# Shaping a Minibinder for a Lipocalin-like Domain

The target is the lipocalin-like domain-containing protein from Caldilineaceae.

Target sequence: MQIQPIVGAWHVAIKIEGNAKGFDAIYTFYADGNFLDVNSLREANPGVWSETEDTYIATFWGFGFDMQGQTNAKAKVRLAIKMEDADHFTANGRTDVYDLAGRLIEHEFSGPVTLEGVRAKVESPLLDATS

Starting minibinder: MKYRIYFYKEDDTWRLVIRDLDTGEESIVPISELRDLSISFFRYVYVNYGEEALEQLRRVYREALRR

Predicted complex (target, then binder):
């Protein structure tokens, strides 16, 4: 079985159009085509990915919650991902947010997104300084 | 560092604005229903703008929800 270059964990910086700031995530692309986003907004968003011609695509979903903790939305993120080298990718795509009736709504995190990813690597717990 | 946070309604859609009072930079965030503002957005404000901005957001949001 061949391991696709995208497989592994990545430190990701996310920018949403219209927001002056962004947020961070850790993405994991599993060899079986499953995907997980865990991000600094305390969200966990599972999904799937696949290889197309010379790029990757990912689709993943998350639930939104109001301030009382009630589920009020479902988001779908679709990304087109390009490996820049073995340890870096860029991606662009969009977030679409739906109410619980399945209707598309405007939402604080909906719209176009851009991302940059840097591969997460195993680190020794001893000292960080080696030459 | 001070931010101004407020809501306004345009064409039956809510907008949340976060304005940096020092630079004039703005984030304008669409919201279909005011009550649907997510917990994740409150975390976003804390992470990017700090505790005082989060406290302002909570007050302004609570006030905006009253009839």
């Amino acid at each position: 079985m061949q391991i696709q270059p995208i497989v592994g964990a990545w430190h990701v910086a996310i920018k949403i159009e219209g927001n002056a700031k962004g947020f961070d995530a850790i993405y994991t692309f599993y060899a079986d085509g499953n995907f997980l986003d865990v991000n600094s907004l305390r969200e966990a968003n599972p999904g799937v990915w696949s290889e197309t011609e010379d790029t990757y695509i990912a689709t993943f979903w998350g639930f939104g919650f109001d301030m009382q903790g009630q589920t009020n939305a479902k988001a779908k993120v679709r990304l087109a991902i390009k490996m820049e080298d073995a340890d870096h990718f860029t991606a662009n795509g969009r977030t679409d947010v739906y109410d619980l009736a399945g209707r598309l709504i405007e939402h604080e995190f909906s719209g176009p997104v851009t991302l940059e990813g840097v591969r997460a690597k195993v680190e020794s717990p001893l000292l960080d300084a080696t030459s | 560092m001070k931010y101004r946070i407020y809501f306004y309604k345009e064409d039956d859609t809510w907008r949340l604005v976060i304005r940096d009072l020092d630079t004039g930079e703005e984030s304008i965030v669409p919201i279909s229903e005011l009550r649907d503002l997510s917990i994740s957005f409150f975390r976003y404000v804390y992470v990017n703008y700090g505790e005082e901005a989060l406290e302002q957001l909570r007050r302004v949001y609570r006030e905006a929800l009253r009839r």

Every structure shown here, and every statement about which design binds better, comes from a computed prediction of the interface, not from a laboratory measurement.

## Step 1: R35G

The first mutation, R35G, replaces an arginine in a binder loop with glycine, the smallest residue. The variant is predicted to bind far worse, so the starting design remains the working design. R35 only grazes the target's D66 and N72, and the model finds no placement of G35 it can trust. Losing a positive charge near the acidic D66 may contribute, but so light a contact hardly explains so large a drop.

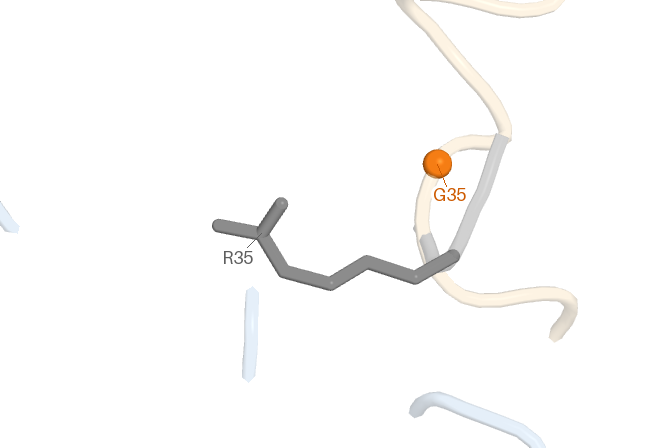
Close-up of R35G on the earlier pose, with the old side chain in gray and the new one in orange; no target residue, which would be blue, is close enough to be drawn. The close-ups each come from a single predicted structure, whose polar contacts are dashed; only those that persist from model to model count as bonds in the text.

## Step 2: S27E

S27E puts a longer, negatively charged side chain on the binder's third strand. It is predicted to bind far worse than the working design, which stays unchanged. S27 packs against the target's N19, and its side chain hydrogen-bonds to the backbone of A20. The small serine probably suits this close contact better than the bulkier, charged glutamate, whose own contacts cannot be read because the predicted pose is unreliable.

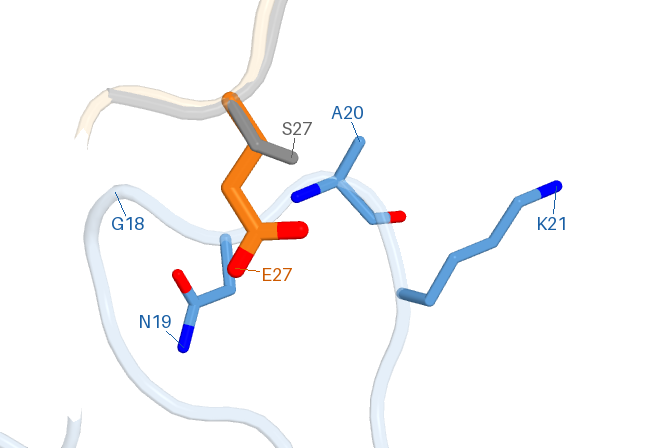
Close-up of S27E on the earlier pose, near the target's G18, N19, A20 and K21.

## Step 3: R15V, F42Q, N48D

Three mutations arrive together: R15V on strand 2, and F42Q and N48D on helix 1. The triple variant is predicted to bind far worse, and the working design is kept. In that design R15 forms a salt bridge with the target's E106, F42 packs on M67, and N48 rests on K21 while its side chain hydrogen-bonds to the backbone of G22. Valine has no charge to offer E106, which is a plausible loss, but the model gives no dependable pose and the three changes cannot be separated.

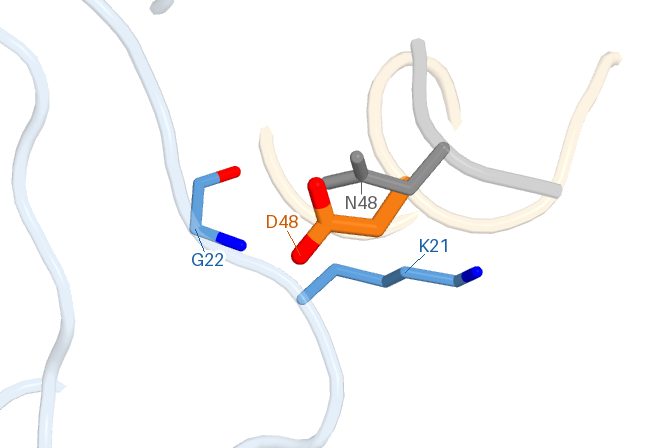
Close-up of N48D on the earlier pose, beside the target's K21 and G22.

## Step 4: E25A, E26L, Y61F

This step combines E25A and E26L on strand 3 with Y61F on helix 2. The result is predicted to bind far worse, so none of the three is carried forward. E25 packs on the target's A20, E26 brushes G18 and A20, and Y61 lightly meets M67. These are modest contacts, and they do not explain the size of the fall. With no reliable pose for the variant, the cause stays open.

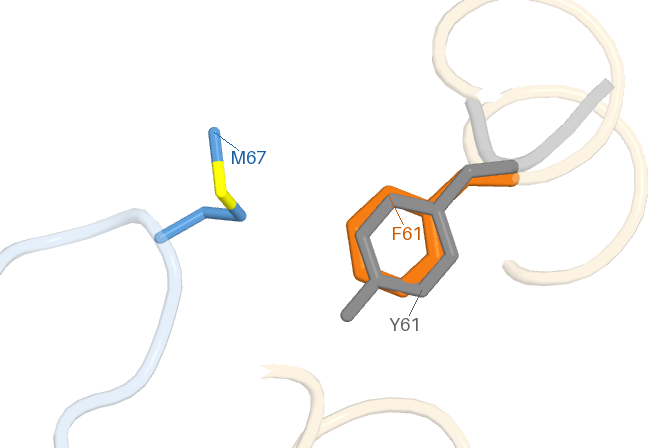
Close-up of Y61F on the earlier pose, near the target's M67.

## Step 5: Y44W

Y44W exchanges one aromatic residue for a larger one on helix 1. The variant is predicted to bind better and becomes the new working design. Y44 packs on the target's K21, G22 and F109, and its side chain hydrogen-bonds to the backbone of K21. W44 packs on K21, L41 and F109, and its side chain hydrogen-bonds to the backbone of G22 instead. The broader aromatic surface, now reaching L41, is a likely reason for the gain. It outweighs some losses elsewhere, including a backbone hydrogen bond between I28 and the target's G18.

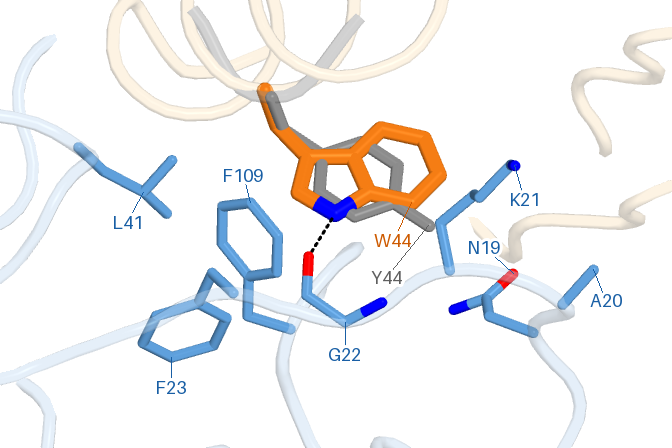
Close-up of Y44W among the target's N19, A20, K21, G22, F23, L41 and F109.

## Step 6: R15L, R43N, Y61T

Here R15L on strand 2, R43N on helix 1 and Y61T on helix 2 are tried as a set. Together they are predicted to bind far worse than the design carrying W44, which is retained. R15 holds its salt bridge with the target's E106. The side chain of R43 hydrogen-bonds to the backbone of L41 and packs on R42, despite their like charges, and Y61 just reaches M67. Leucine, like valine before it, cannot pair with the charge on E106, though the blame may be shared. The variant's pose is too uncertain to say more.

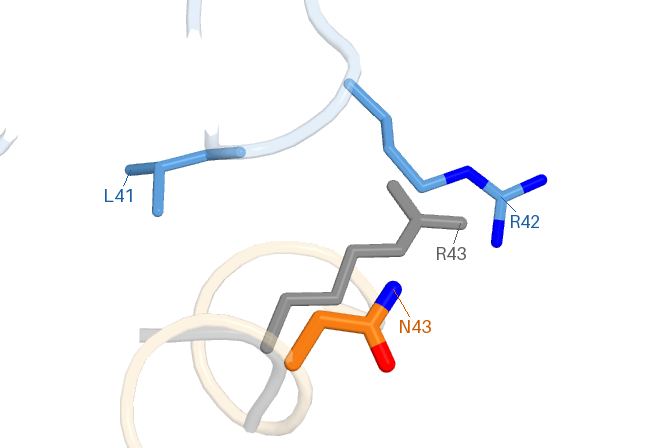
Close-up of R43N on the earlier pose, beside the target's L41 and R42.

## Step 7: R35N, F41W, N48H

R35N in the loop joins F41W and N48H on helix 1. This combination is predicted to bind far worse, leaving the working design as it was. R35 skims the target's D66, F41 packs on E108 and F109, and N48 contacts K21 and the backbone of G22. The two helix mutations both add bulk at the interface, which may be hard to accommodate. No confident model of the new contacts is available to test that idea.

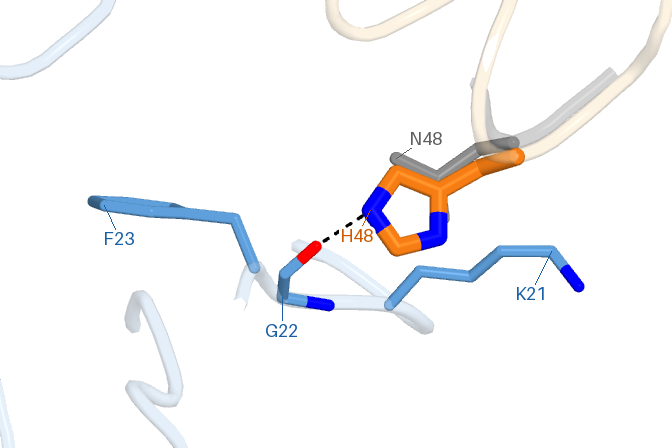
Close-up of N48H near the target's K21, G22 and F23.

## Step 8: L37A, R43L

L37A shortens a loop side chain, while R43L swaps a charged helix residue for a greasy one. The pair is predicted to bind worse, and neither mutation is kept. L37 packs on the target's E108, whereas A37 makes only glancing contact with F65, D66, M67 and E108. L43 still packs on L41 and R42, but the side-chain hydrogen bond from R43 to the backbone of L41 is gone. Less side-chain coverage at 37 and a lost polar contact at 43 both fit the outcome, and this step cannot weigh one against the other.

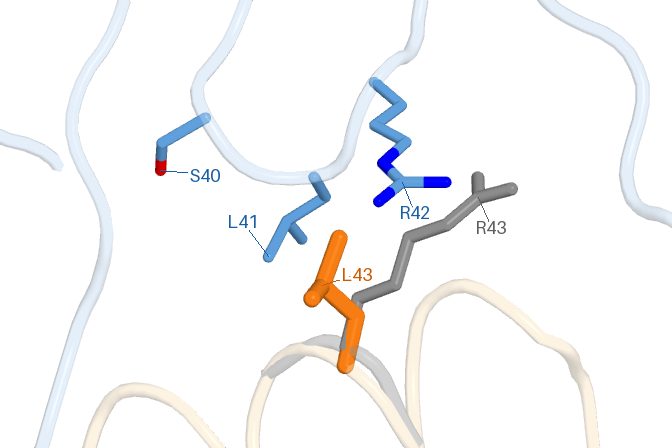
Close-up of R43L near the target's S40, L41 and R42.

## Step 9: F41T, N48A

Both mutations sit on helix 1: F41T replaces an aromatic ring with a small polar residue, and N48A trims a side chain. The pair is predicted to bind far better, and it enters the working design. F41 packs on the target's E108 and F109. T41 gives up F109 but hydrogen-bonds to E108 while still packing on it. A48 keeps its contact with K21 and loses the hydrogen bond to the backbone of G22. A polar side chain plausibly suits the charged E108 better than a greasy ring does, yet the two changes are not tested apart. Elsewhere, S27 again packs on N19, I28 regains its backbone hydrogen bond with G18, and I31 packs on E108.

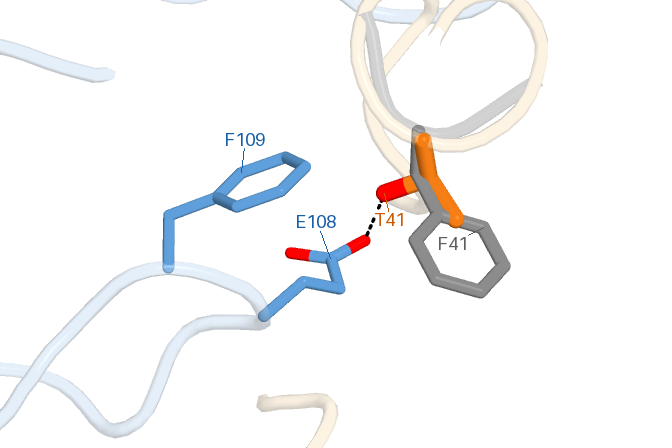
Close-up of F41T beside the target's E108 and F109.

## Step 10: R15K, L37H

R15K keeps a positive charge on strand 2, and L37H places a more polar ring in the loop. The double variant is predicted to bind far worse, so the working design does not change. R15 pairs with the target's E106, and L37 packs on E108. Because lysine could in principle preserve the charge pairing, the loss of greasy character at 37 is one candidate cause. Without a trustworthy pose, R15K cannot be cleared either.

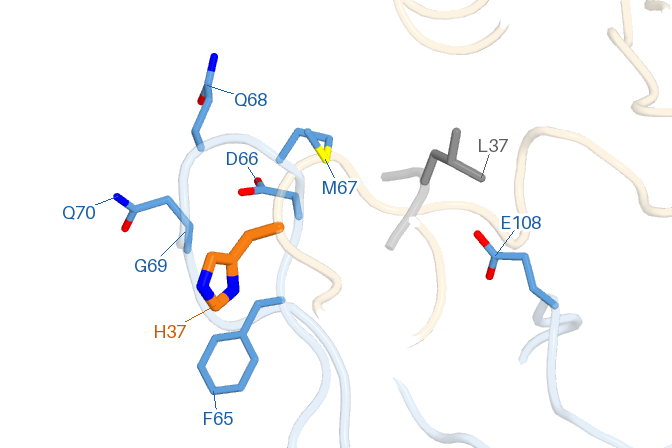
Close-up of L37H on the earlier pose, near the target's F65, D66, M67, Q68, G69, Q70 and E108.

## Step 11: L37E

L37E changes a single loop residue from greasy to negatively charged. It is predicted to bind far worse than the working design, which stands. L37 packs directly on the target's E108, so a glutamate here would bring two negative charges close together. Repulsion between them is a reasonable explanation, although the model does not settle on a pose that would show it.

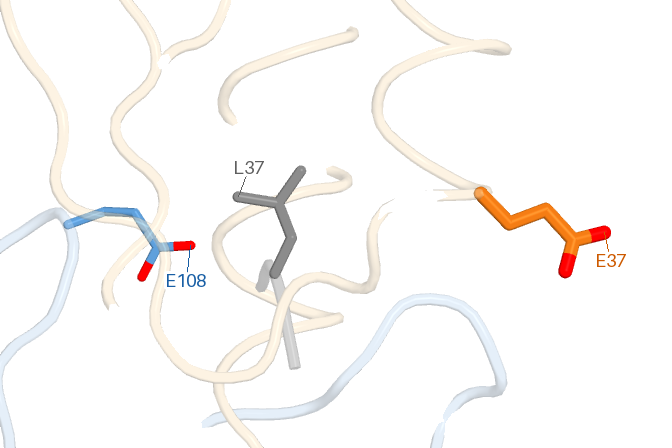
Close-up of L37E on the earlier pose, facing the target's E108.

## Step 12: T41S, A48I

This step revisits helix 1 with T41S, a slightly smaller hydroxyl residue, and A48I, a much larger greasy one. The combination is predicted to bind far worse, and T41 and A48 are kept. T41 hydrogen-bonds to and packs on the target's E108, while A48 packs on K21. Serine retains the hydroxyl but has less surface for packing, and isoleucine may crowd K21. Either could matter, and the unreliable pose does not help to choose.

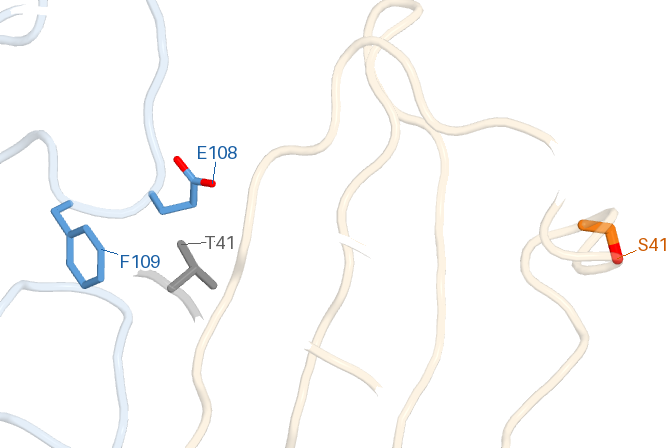
Close-up of T41S on the earlier pose, near the target's E108 and F109.

## Step 13: I39V, R43M

I39V trims a greasy side chain at the start of helix 1, and R43M removes a charge further along. Together they are predicted to bind worse, so the working design holds. V39 reproduces the contacts of I39: a backbone hydrogen bond with the target's F65 and packing on F65 and M67. M43 still packs on L41 and R42, but it lacks the arginine's side-chain hydrogen bond to the backbone of L41, a likely part of the cost. W44 also loses its hydrogen bond to the backbone of G22, and D36 loses a backbone hydrogen bond to N72.

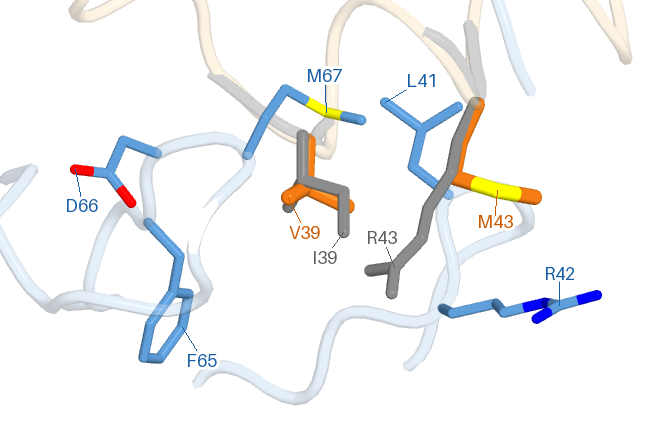
Close-up of I39V and R43M near the target's L41, R42, F65, D66 and M67.

## Step 14: I39E

I39E, tested alone, replaces a greasy residue with a charged one. The variant is predicted to bind far worse, and I39 stays. E39 preserves the backbone hydrogen bond with the target's F65 but no longer packs on F65 or M67. With the rest of the design as it stands, the charged side chain seems a poor substitute for greasy contact. The effects spread, too: T41 loses its packing on E108, and W44 its hydrogen bond to the backbone of G22.

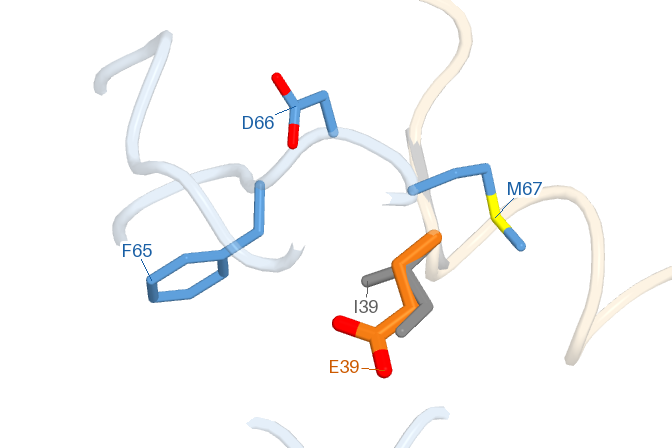
Close-up of I39E near the target's F65, D66 and M67.

## Step 15: T41N, F42Y, A48S

Three helix 1 positions change at once through T41N, F42Y and A48S. The triple variant is predicted to bind far worse, and the working design is unchanged. T41 contacts the target's E108, F42 packs on M67, and A48 packs on K21. Each new side chain is more polar or bulkier than the one it replaces, which may disturb a close fit. The pose is not dependable enough to single out one of them.

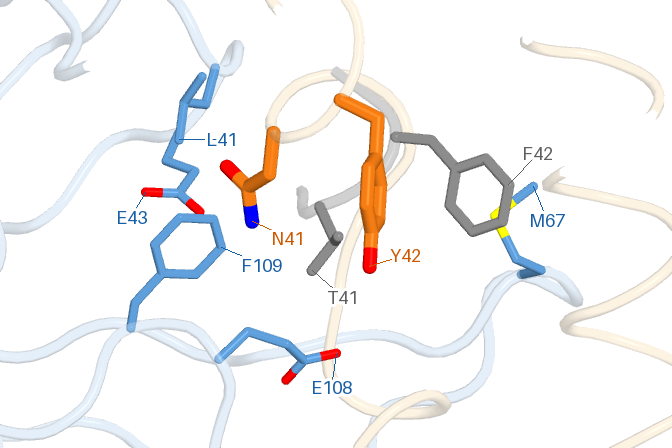
Close-up of T41N and F42Y on the earlier pose, near the target's L41, E43, M67, E108 and F109.

## Step 16: S32T, S40N

S32T alters the loop, and S40N enlarges a polar residue on helix 1. The pair is predicted to bind far worse, so both serines remain. S32 shares a backbone-to-backbone hydrogen bond with the target's E106; T32 has only a side-chain hydrogen bond to that backbone. N40 keeps the hydrogen bond to E43 and the packing on F109, and adds packing on L41 and E43. More contact at 40 therefore does not rescue the design. The extra bulk may come at the expense of neighbors, since T41 loses packing on E108 and W44 its hydrogen bond to G22.

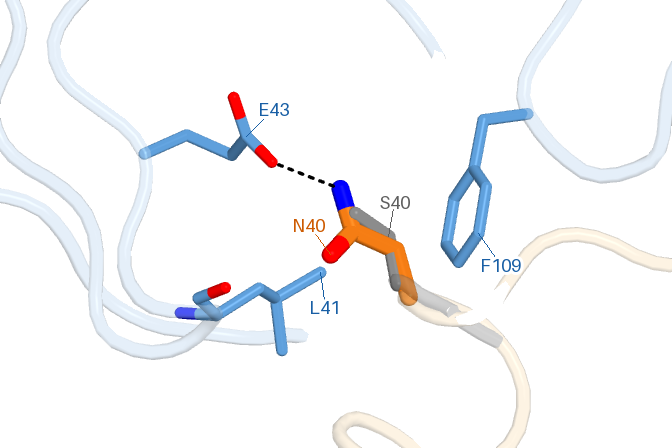
Close-up of S40N near the target's L41, E43 and F109.

## Step 17: V29L, I39L, R43K

All three mutations are conservative: V29L in the loop, with I39L and R43K on helix 1. Even so, the set is predicted to bind far worse, and the working design is retained. The binder shifts on the target. L29 now merely grazes the target's E108, L39 merely grazes F65, and K43 packs on L41 without the arginine's hydrogen bond to its backbone. Since greasiness and charge are preserved, side-chain size and shape are the likelier issue.

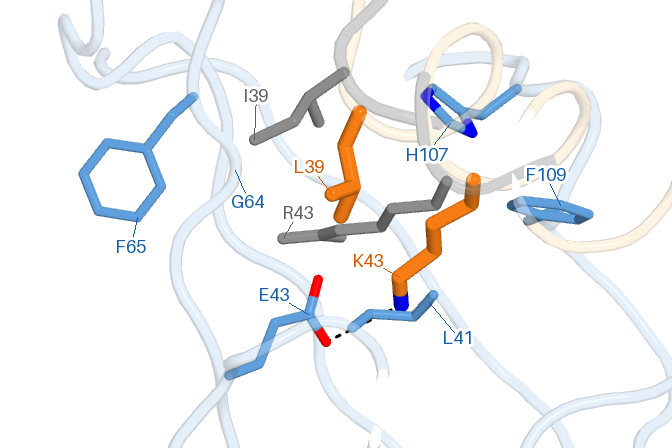
Close-up of R43K and I39L, with the old binder laid onto the new pose, near the target's L41, E43, G64, F65, H107 and F109.

## Step 18: I28R, V29P, I39E

I39E returns, this time accompanied by I28R and V29P in the loop. The triple variant is predicted to bind better and becomes the working design. R28 barely meets the target's G18 and N19 and loses the backbone hydrogen bond that I28 makes with G18. P29 still packs on E108. E39 keeps both its backbone hydrogen bond with F65 and its packing on F65 and M67, unlike the same residue tested alone. The loop mutations may therefore change what position 39 tolerates, but the contacts do not explain the overall gain. S40 adds packing on L41, while T41 loses packing on E108 and D36 its backbone hydrogen bond to N72.

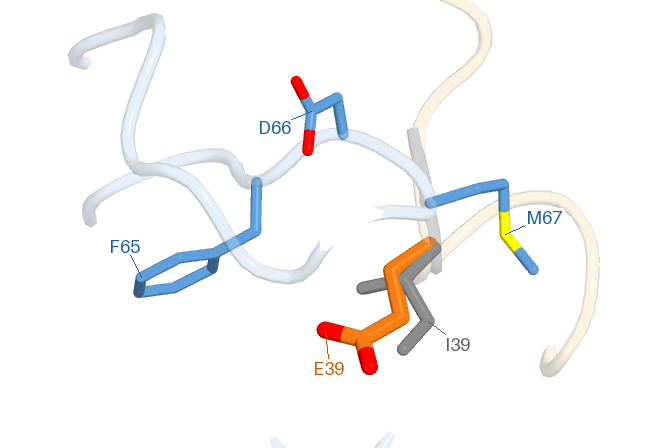
Close-up of I39E near the target's F65, D66 and M67.

## Step 19: E25W, S38Y

E25W and S38Y place large aromatic residues on strand 3 and in the loop. The pair is predicted to bind far worse, so neither is adopted. E25 packs on the target's A20, and S38 hydrogen-bonds to E108 through both its backbone and its side chain. A tyrosine is probably too bulky for the small serine's place, though tryptophan may share the fault, and the model offers no firm pose.

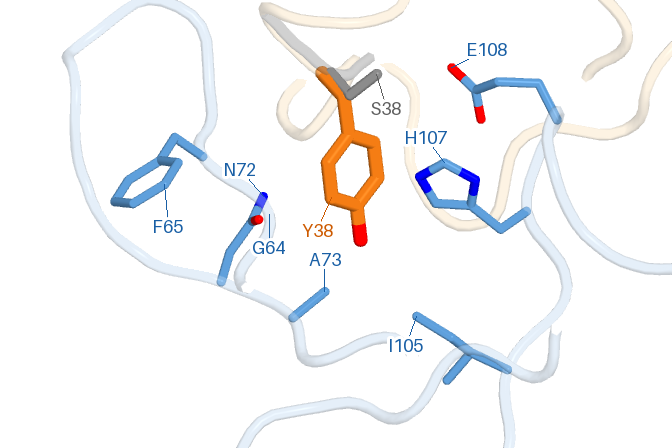
Close-up of S38Y near the target's G64, F65, N72, A73, I105, H107 and E108.

## The best design

The best design is the one from step 18. It carries I28R, V29P, I39E, F41T, Y44W and N48A, and is predicted to bind far better than the starting design.

Final minibinder: MKYRIYFYKEDDTWRLVIRDLDTGEESRPPISELRDLSESTFRWVYVAYGEEALEQLRRVYREALRR

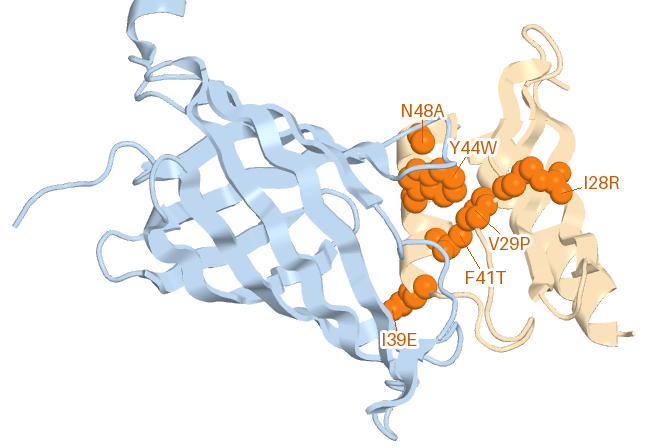
The whole final complex, with the target in pale blue, the binder in pale orange and the side chains that differ from the start as orange spheres.

## What this target wants from a binder

The predictions favor a large aromatic residue at binder position 44. This is the clearest gain, because Y44W is tested alone. In the final model W44 packs on the target's N19, K21, F23, L41 and F109, and its side chain hydrogen-bonds to the backbone of K21 and G22.

Around the target's E108, the binder needs a mix of side chains. Position 37 favors a greasy leucine: glutamate alone is predicted to be far worse, and alanine and histidine also fail, though in company. Position 41 appears to favor threonine, and position 38 a small serine, but neither is tested in isolation.

Arginine looks valuable at three positions. At 15 it pairs with the target's E106, and valine, leucine and lysine all appear in failed combinations. At 43 it reaches the backbone of L41, and none of its four replacements belongs to an improved design, even though the target's R42 carries a like charge nearby. At 35, glycine alone is predicted to be far worse, for reasons the light contacts leave unclear.

Small residues are favored at 27, where glutamate fails alone, and probably at 48, where alanine rests on K21. Phenylalanine at 42 packs on M67, and the more polar glutamine and tyrosine appear only in losing sets.

Position 39 calls for caution. Glutamate is predicted to be far worse alone, yet it belongs to the best design when I28R and V29P accompany it. The predictions favor judging that residue together with its loop, and avoiding added bulk or negative charge where the binder sits close to the target's N19, A20 and E108.